Reshaping a minibinder against a plant coenzyme Q biosynthesis protein

The target was a coenzyme Q biosynthesis protein 4 homolog from the flowering plant group Pentapetalae, possibly a single domain of it. Its binding site was a mostly helical surface that mixed hydrophobic and charged side chains.

Target sequence: MDTDELAYVTMRAREVHDFWHTLFDLPTNLIGETALKVIEFEQMGLPICLLSVVGGTARFSEKQRKMFYRHYFLWAIRAGMQCIDLMCVYYEQHFHEDLEDVRRKLQIVPSPIVP

Starting minibinder, 74 residues: MSRFAQLFRPYVEAMDSARSDEERDRIVDVAEDLLVALFEILTTDDPDERKEDLLELARILREGLAEIRDDADQ

Predicted structure:
Amino acid sequence: MDTDELAYVTMRAREVHDFWHTLFDLPTNLIGETALKVIEFEQMGLPICLLSVVGGTARFSEKQRKMFYRHYFLWAIRAGMQCIDLMCVYYEQHFHEDLEDVRRKLQIVPSPIVP
Amino acid sequence: MSRFAQLFRPYVEAMDSARSDEERDRIVDVAEDLLVALFEILTTDDPDERKEDLLELARILREGLAEIRDDADQ
Repeated sequence: MDTDELAYVTMRAREVHDFWHTLFDLPTNLIGETALKVIEFEQMGLPICLLSVVGGTARFSEKQRKMFYRHYFLWAIRAGMQCIDLMCVYYEQHFHEDLEDVRRKLQIVPSPIVP
Repeated sequence: MSRFAQLFRPYVEAMDSARSDEERDRIVDVAEDLLVALFEILTTDDPDERKEDLLELARILREGLAEIRDDADQ
């Protein structure tokens, strides 16, 4: 992937990042951001996304590390496999739709409830 | 289909079938090491070296998970 193509894909990912948090019901904390980067890596295959995952996990407490790998990482792999190609979606067309209908259309498995 | 998902499928299966917290913790350690190794491989410039390294990583993952399962069965 050349430098111009990488820049375009990176900017597109930033533009939809907040919407993906809503789609997958992910918090904006360290675990949620790291889990979302797993899905972004599944969708785009960019090494920078994986770097973000590795960087996020390096900052975890032991409790966060166990929660991430036992629950969120496992979920993120599955969710990334099941959803459609999210980079091809026109999110502006969905802003007024019911969230559950959008999730169903895009084949979104929301994040787990972890006790 | 993403090659990332195919690489980590044994991890998903192992976590789903794990029977103790000790087994889960060992599987987690393998997954963490794999993420770091994967990043290094994906940033390698030589495509033939990258392909060879990915195949070796997949073998290491499967062997490590099999050892964890064997230990749990004892």

The binder's first helix lay against target residues including Phe41, Glu42, Phe73, Leu74 and Ile77, while its second reached the target's Leu50, Arg65, Tyr69 and Arg70. All structures and binding outcomes described here were computed, and none was measured in an assay. Each variant was made from the best design so far, called the reference, and compared with it.

The first swap, Leu38Met, changed a second-helix leucine that touched the target's Leu50. The binder ended up with weaker predicted binding. The methionine touched target Phe41 instead, and the binder's Ala5 and Tyr11 lost their hydrogen bonds to the target. The longer, more flexible side chain may have shifted how the binder sat.

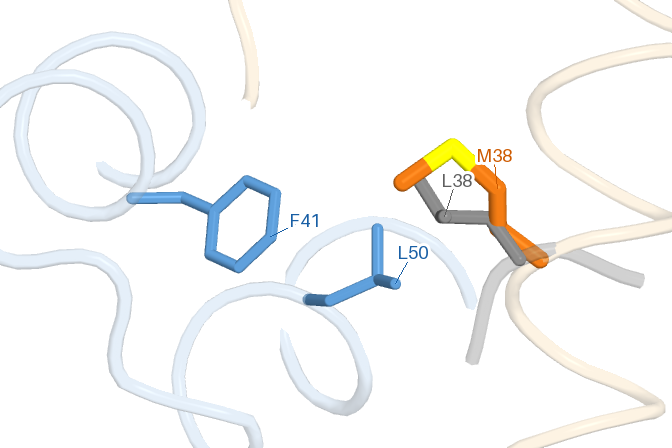
Leu38Met is shown with the old side chain in gray, the new one in orange, and target Phe41 and Leu50 in blue. Throughout, dashed lines are the polar contacts of just the one model drawn; some don't hold up in repeat predictions, and the text doesn't count them.

Asp29Tyr replaced a second-helix aspartate that formed a salt bridge with target Arg65. In this variant, predicted recognition of the target was about the same, and the reference was kept. The tyrosine rested against Arg65, so ring packing may have made up for the lost charge pair.

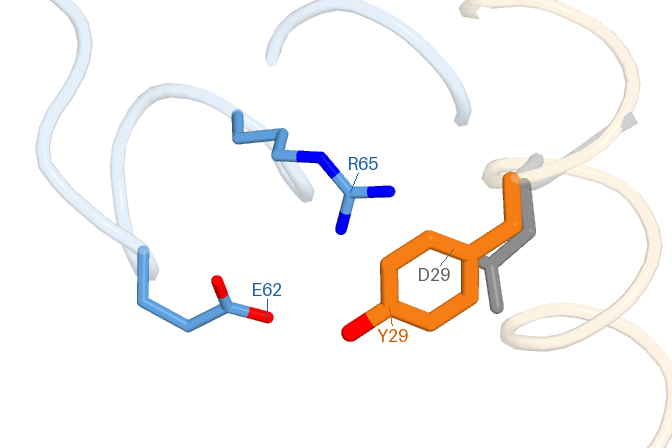
Asp29Tyr is shown with target Glu62 and Arg65.

Leu35Gln and Val36Ala came together in the second helix. Leu35 had lain against target Tyr69 and Phe73, whereas Val36 had no lasting contact. For this variant, the computed strength of binding shrank. The complex could not be modelled with confidence. A polar amide would plausibly suit those aromatic rings less than leucine did, but neither swap was tested alone.

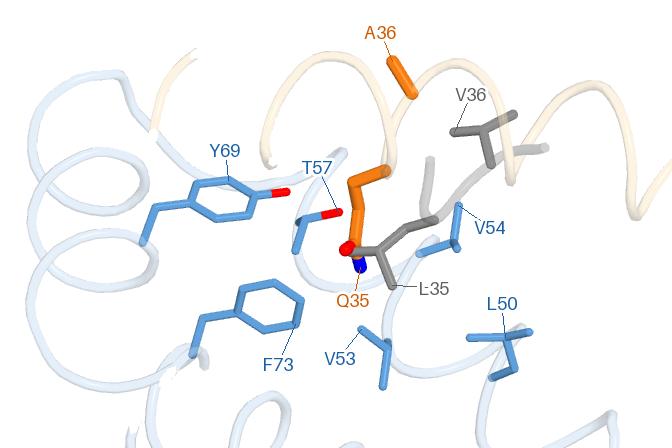
Leu35Gln and Val36Ala are shown with target Leu50, Val53, Val54, Thr57, Tyr69 and Phe73.

Tyr11Glu removed a first-helix ring that touched target Phe73 and Ile77 and hydrogen-bonded to the backbone of target Tyr69. When introduced into the binder, it impaired predicted binding. The glutamate reached only target Leu74, and a carboxylate was probably a poor substitute for a ring on this hydrophobic patch.

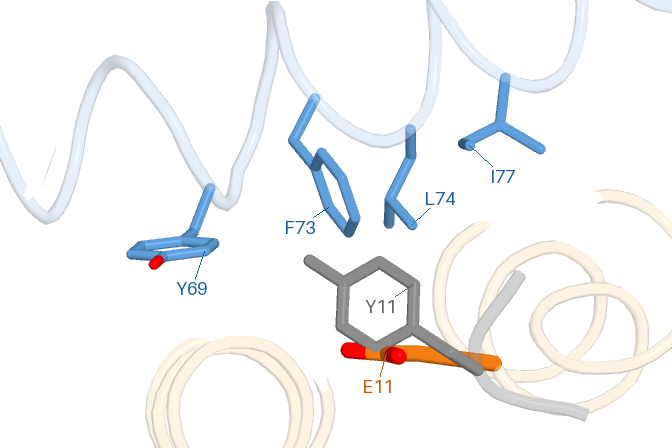
Tyr11Glu is shown with target Tyr69, Phe73, Leu74 and Ile77.

Glu32Arg reversed the charge of a second-helix residue that lay against target Arg65 and Tyr69 and formed a salt bridge with the former. The binder ended up binding worse in the prediction. The new arginine still touched Tyr69 but lost Arg65, as might be expected when attraction gives way to repulsion.

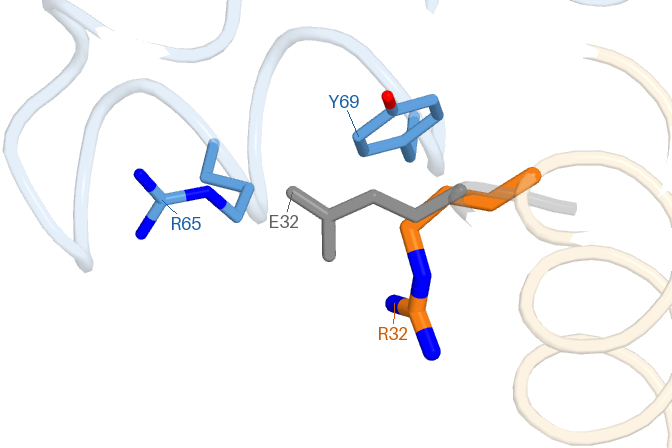
Glu32Arg is shown with target Arg65 and Tyr69.

Glu32Leu put a neutral side chain in place of that same partner of target Arg65 and Tyr69. In this variant, modelled recognition was poorer. The leucine met target Tyr69 and Phe73 but could form no salt bridge. Since it brought no repelling charge, the two swaps together suggested that the glutamate's pairing with Arg65 was valuable in itself.

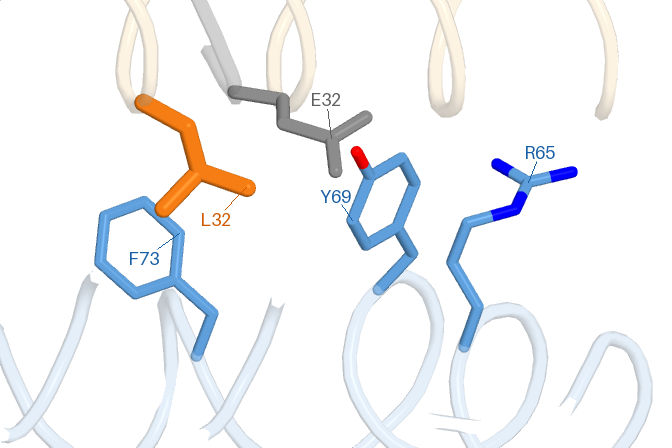
Glu32Leu is shown with target Arg65, Tyr69 and Phe73.

Ser2Gln and Val12Arg both altered the first helix, where Ser2 hydrogen-bonded to target Glu42 and Val12 touched target Leu74 and Ile77. For this variant, the predicted strength of binding persisted, and neither swap was kept. The glutamine only grazed target Phe41, the arginine retained Leu74, and binder Asp16 lost its salt bridge with target Arg78. Those lost polar links were apparently dispensable here, unless the swaps offset each other.

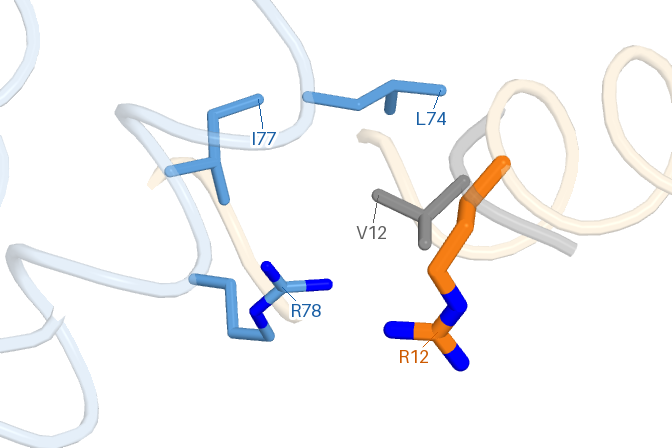
Val12Arg is shown with target Leu74, Ile77 and Arg78.

Tyr11Arg placed a positive charge where the binder's tyrosine had met target Tyr69, Phe73 and Ile77. This swap severely impaired predicted binding. No reliable bound arrangement emerged, leaving the new contacts unknown. With both charges disfavored, the position seemed to prefer an uncharged, perhaps aromatic, side chain.

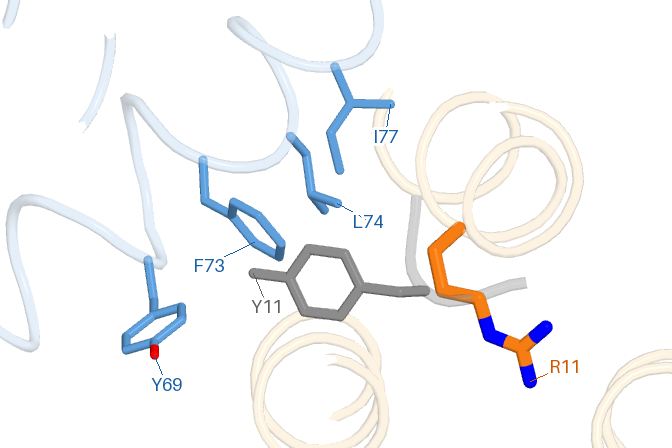
Tyr11Arg is shown with target Tyr69, Phe73, Leu74 and Ile77.

Val36Leu lengthened a second-helix residue that had no consistent contact with the target. The binder was predicted to bind about as well as before, so the reference stood. The leucine reached target Val54 and binder Asp25 paired with target Lys66, but binder Glu32 no longer nestled against target Arg65. The gains and the loss may have cancelled.

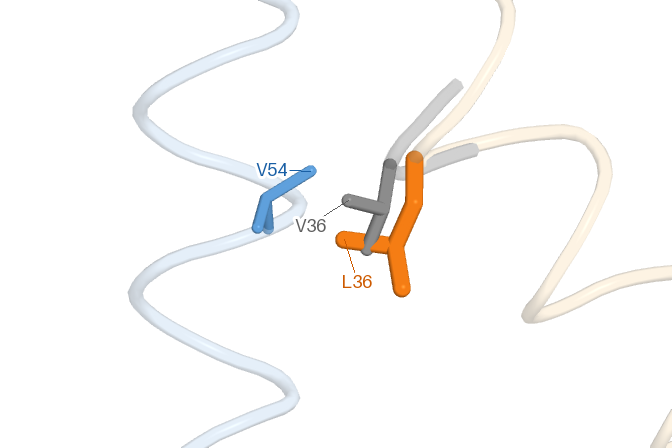
Val36Leu is shown with target Val54.

Val28Ala trimmed a second-helix side chain that leaned on target Tyr69. In this variant, predicted recognition was better, and it became the reference. The alanine still touched Tyr69, while binder Phe8 and Ala31 now reached target Leu74, and binder Phe39 reached target Val54. The smaller residue probably let the helices settle closer, outweighing the hydrogen bonds lost by binder Ala5 and Tyr11.

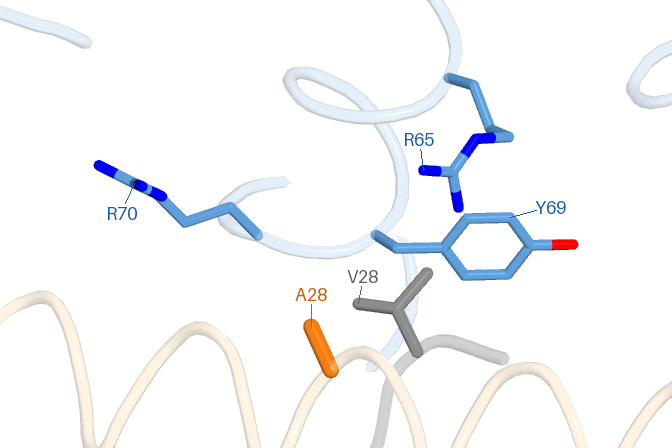
Val28Ala is shown with target Arg65, Tyr69 and Arg70.

Gln6Arg changed a first-helix residue with no regular partner on the target. For this variant, the computed strength of binding held steady, and the swap was not retained. The arginine found no partner either, as would fit a position facing solvent.

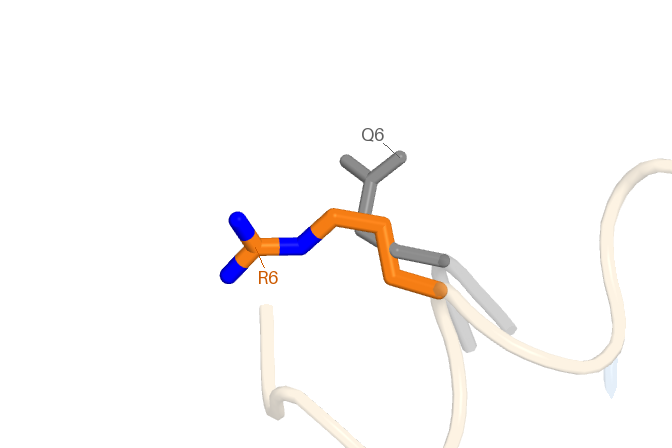
Gln6Arg is shown with no target residue near enough to draw.

Ala5Gly removed a first-helix methyl group that touched target Glu42 and Met81. Once introduced, it had little effect on predicted binding and was left behind. The glycine made a backbone hydrogen bond to Glu42, and binder Phe39 gained contact with target Leu50, perhaps compensating for the missing methyl.

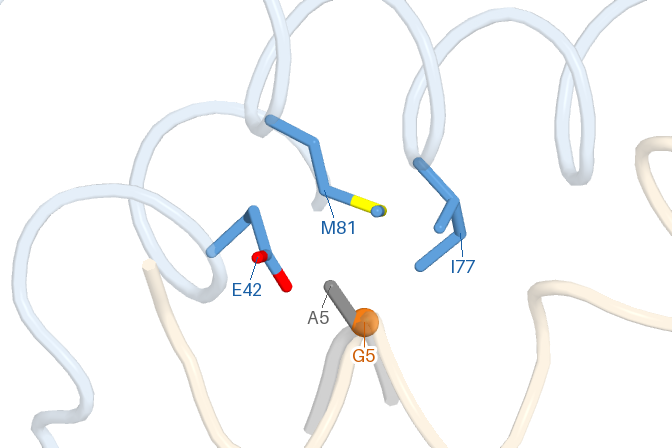
Ala5Gly is shown with target Glu42, Ile77 and Met81.

Asp16Glu and Val36Tyr changed one residue in each contacting helix. Asp16 had a salt bridge with target Arg78, and Val36 still lacked a stable contact. The binder ended up with better predicted binding, and both swaps entered the reference. The glutamate kept the bridge, although binder Arg9 now sat near the like-charged Arg78. The tyrosine lay against target Val54 and hydrogen-bonded to target Thr57. Leucine had reached Val54 to no benefit, so the ring and its hydroxyl offered a plausible explanation, but neither swap was isolated.

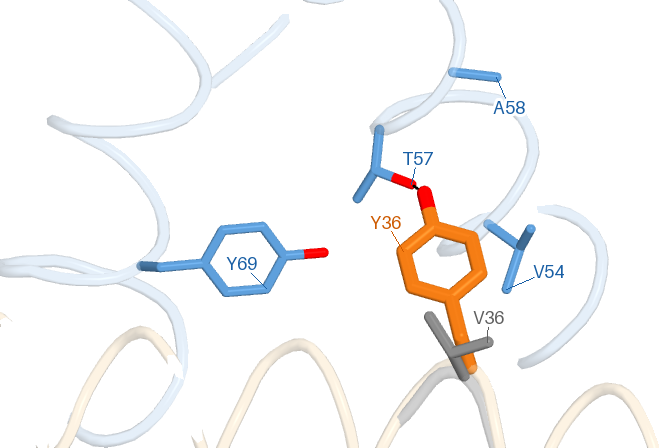
Val36Tyr is shown with target Val54, Thr57, Ala58 and Tyr69.

Ser2Thr and Phe8Leu were paired in the first helix, where Ser2 hydrogen-bonded to target Glu42 and Phe8 touched target Phe73, Leu74 and Ile77. In this variant, modelled recognition was intact but no better, and the reference stayed. The threonine preserved the hydrogen bonding, and the leucine held Phe73 and Ile77 while losing Leu74. Binder position 8 therefore did not appear to require a ring.

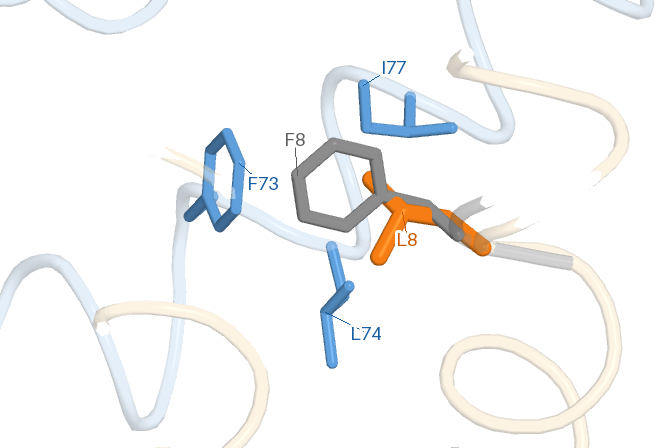
Phe8Leu is shown with target Phe73, Leu74 and Ile77.

Ala5Phe came with Glu67Gln. Ala5 had touched target Glu42 and Met81, while Glu67, in the binder's third helix, had no sustained contact. For this variant, the predicted strength of binding grew, and both swaps were carried forward. The phenylalanine spread across target Val38, Phe41, Glu42 and Ile77, and the glutamine remained unengaged. Greater hydrophobic burial was the likelier cause, though removing a negative charge could also have contributed.

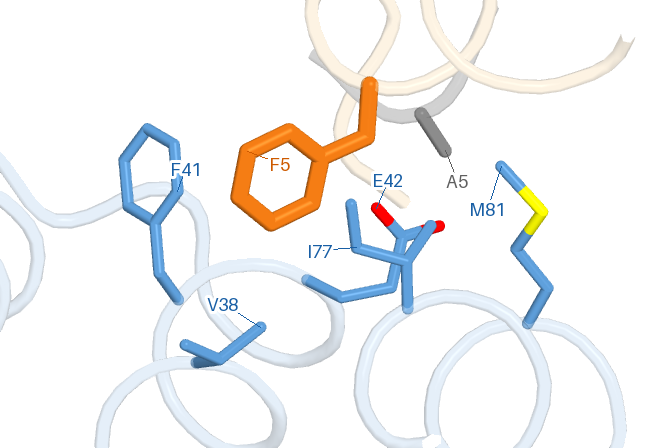
Ala5Phe is shown with target Val38, Phe41, Glu42, Ile77 and Met81.

Val12Tyr and Ala28Ile enlarged side chains on both contacting helices. Val12 had touched target Leu74, Ile77 and Arg78, and Ala28 had touched target Tyr69. Introduced together, they greatly impaired predicted binding. The new tyrosine lost Ile77, the isoleucine stayed on Tyr69, and binder Phe5 moved off target Val38 and Phe41. Bulk at position 28 may have undone the close fit allowed by alanine, but the swap at 12 could have shared the blame.

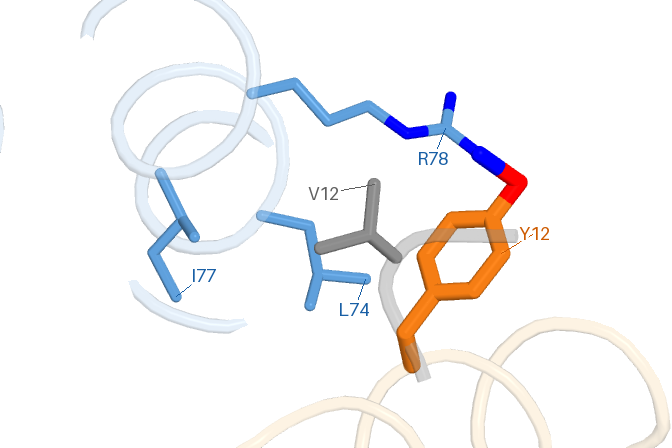
Val12Tyr is shown with target Leu74, Ile77 and Arg78.

Phe8Met replaced the first-helix ring that now rested on target Phe73 and Ile77. The binder ended up with stronger computed binding and became the reference. The methionine kept both partners, and binder Phe4 joined it on them. Binder Phe5 gained a backbone hydrogen bond to target Glu42 while leaving target Val38 and Phe41. A slimmer, flexible side chain probably gave the neighboring rings room to rearrange.

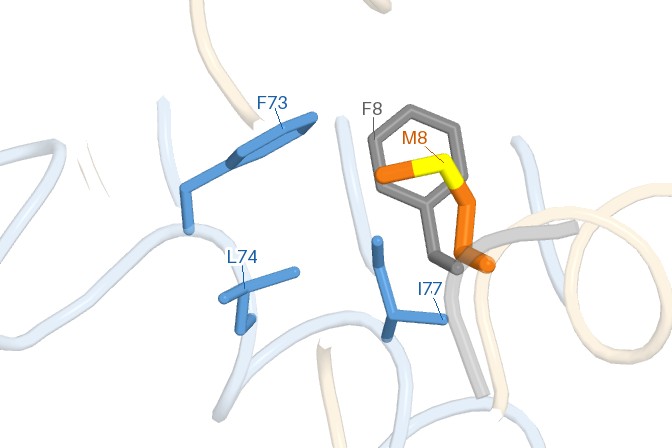
Phe8Met is shown with target Phe73, Leu74 and Ile77.

Glu32Leu was then made in this newer reference, where the glutamate still touched target Tyr69 and formed its salt bridge with target Arg65. In this variant, predicted recognition was far poorer. The leucine retained only Tyr69, and binder Phe4 slipped off target Phe73 and Ile77. The gains elsewhere had apparently not made the salt bridge expendable.

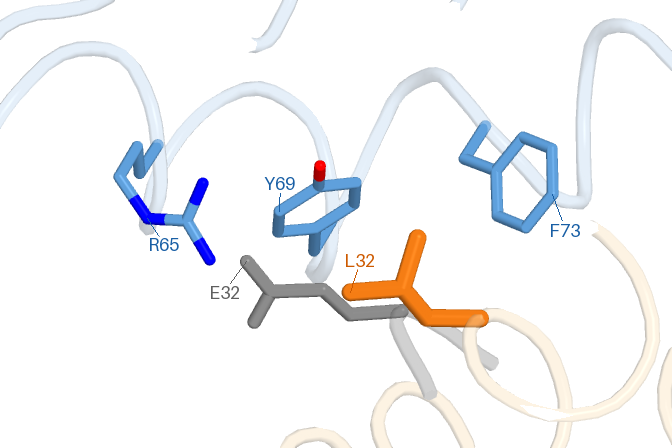
Glu32Leu is shown with target Arg65, Tyr69 and Phe73.

Ala28Tyr put a large ring in place of the binder's methyl group beside target Tyr69. For this variant, the expected strength of binding shrank sharply. The binder could not be placed on the target with any certainty, so no contacts explained the result. Crowding was a reasonable inference, given that alanine had outperformed valine here.

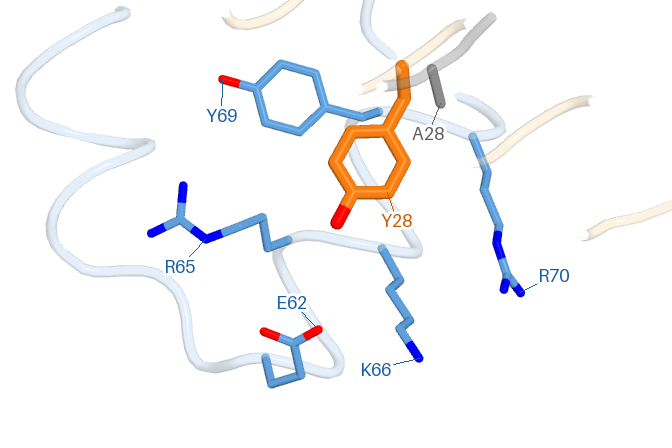
Ala28Tyr is shown with target Glu62, Arg65, Lys66, Tyr69 and Arg70.

The best design overall was the reference established by Phe8Met, which also carried Ala5Phe, Asp16Glu, Val28Ala, Val36Tyr and Glu67Gln. It was predicted to bind far better than the starting design, and its interface was modelled with confidence.

Final sequence: MSRFFQLMRPYVEAMESARSDEERDRIADVAEDLLYALFEILTTDDPDERKEDLLELARILREGLAQIRDDADQ

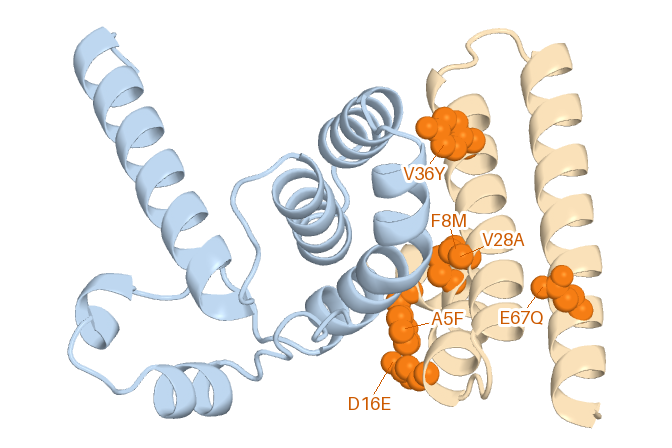
The whole final complex is shown with the target in pale blue, the binder in pale orange, and the side chains that differ from the start as orange spheres.

Taken together, the predictions favored a binder that covered the target's Phe73, Leu74 and Ile77 with hydrophobic side chains. On the binder's first helix, that meant Phe4, Tyr11, Val12 and Met15, with methionine preferred to phenylalanine at position 8. On its second helix, it meant a small residue at 28 beside target Tyr69, with binder Leu35 and Phe39 extending the packing toward target Val54. Phenylalanine at binder position 5 and a tyrosine at 36 that reached target Thr57 also belonged to the favored design, although each arrived with another swap.

Around this core, the predictions favored acidic binder residues facing the target's arginines. The evidence was strongest for binder Glu32 with target Arg65, while binder Asp21 and Asp25 paired with target Arg70, and binder Glu16 with target Arg78. The binder changes they disfavored were either charge at 11, bulk at 28, loss of the glutamate at 32, methionine for leucine at 38 and, less certainly, a polar residue at 35.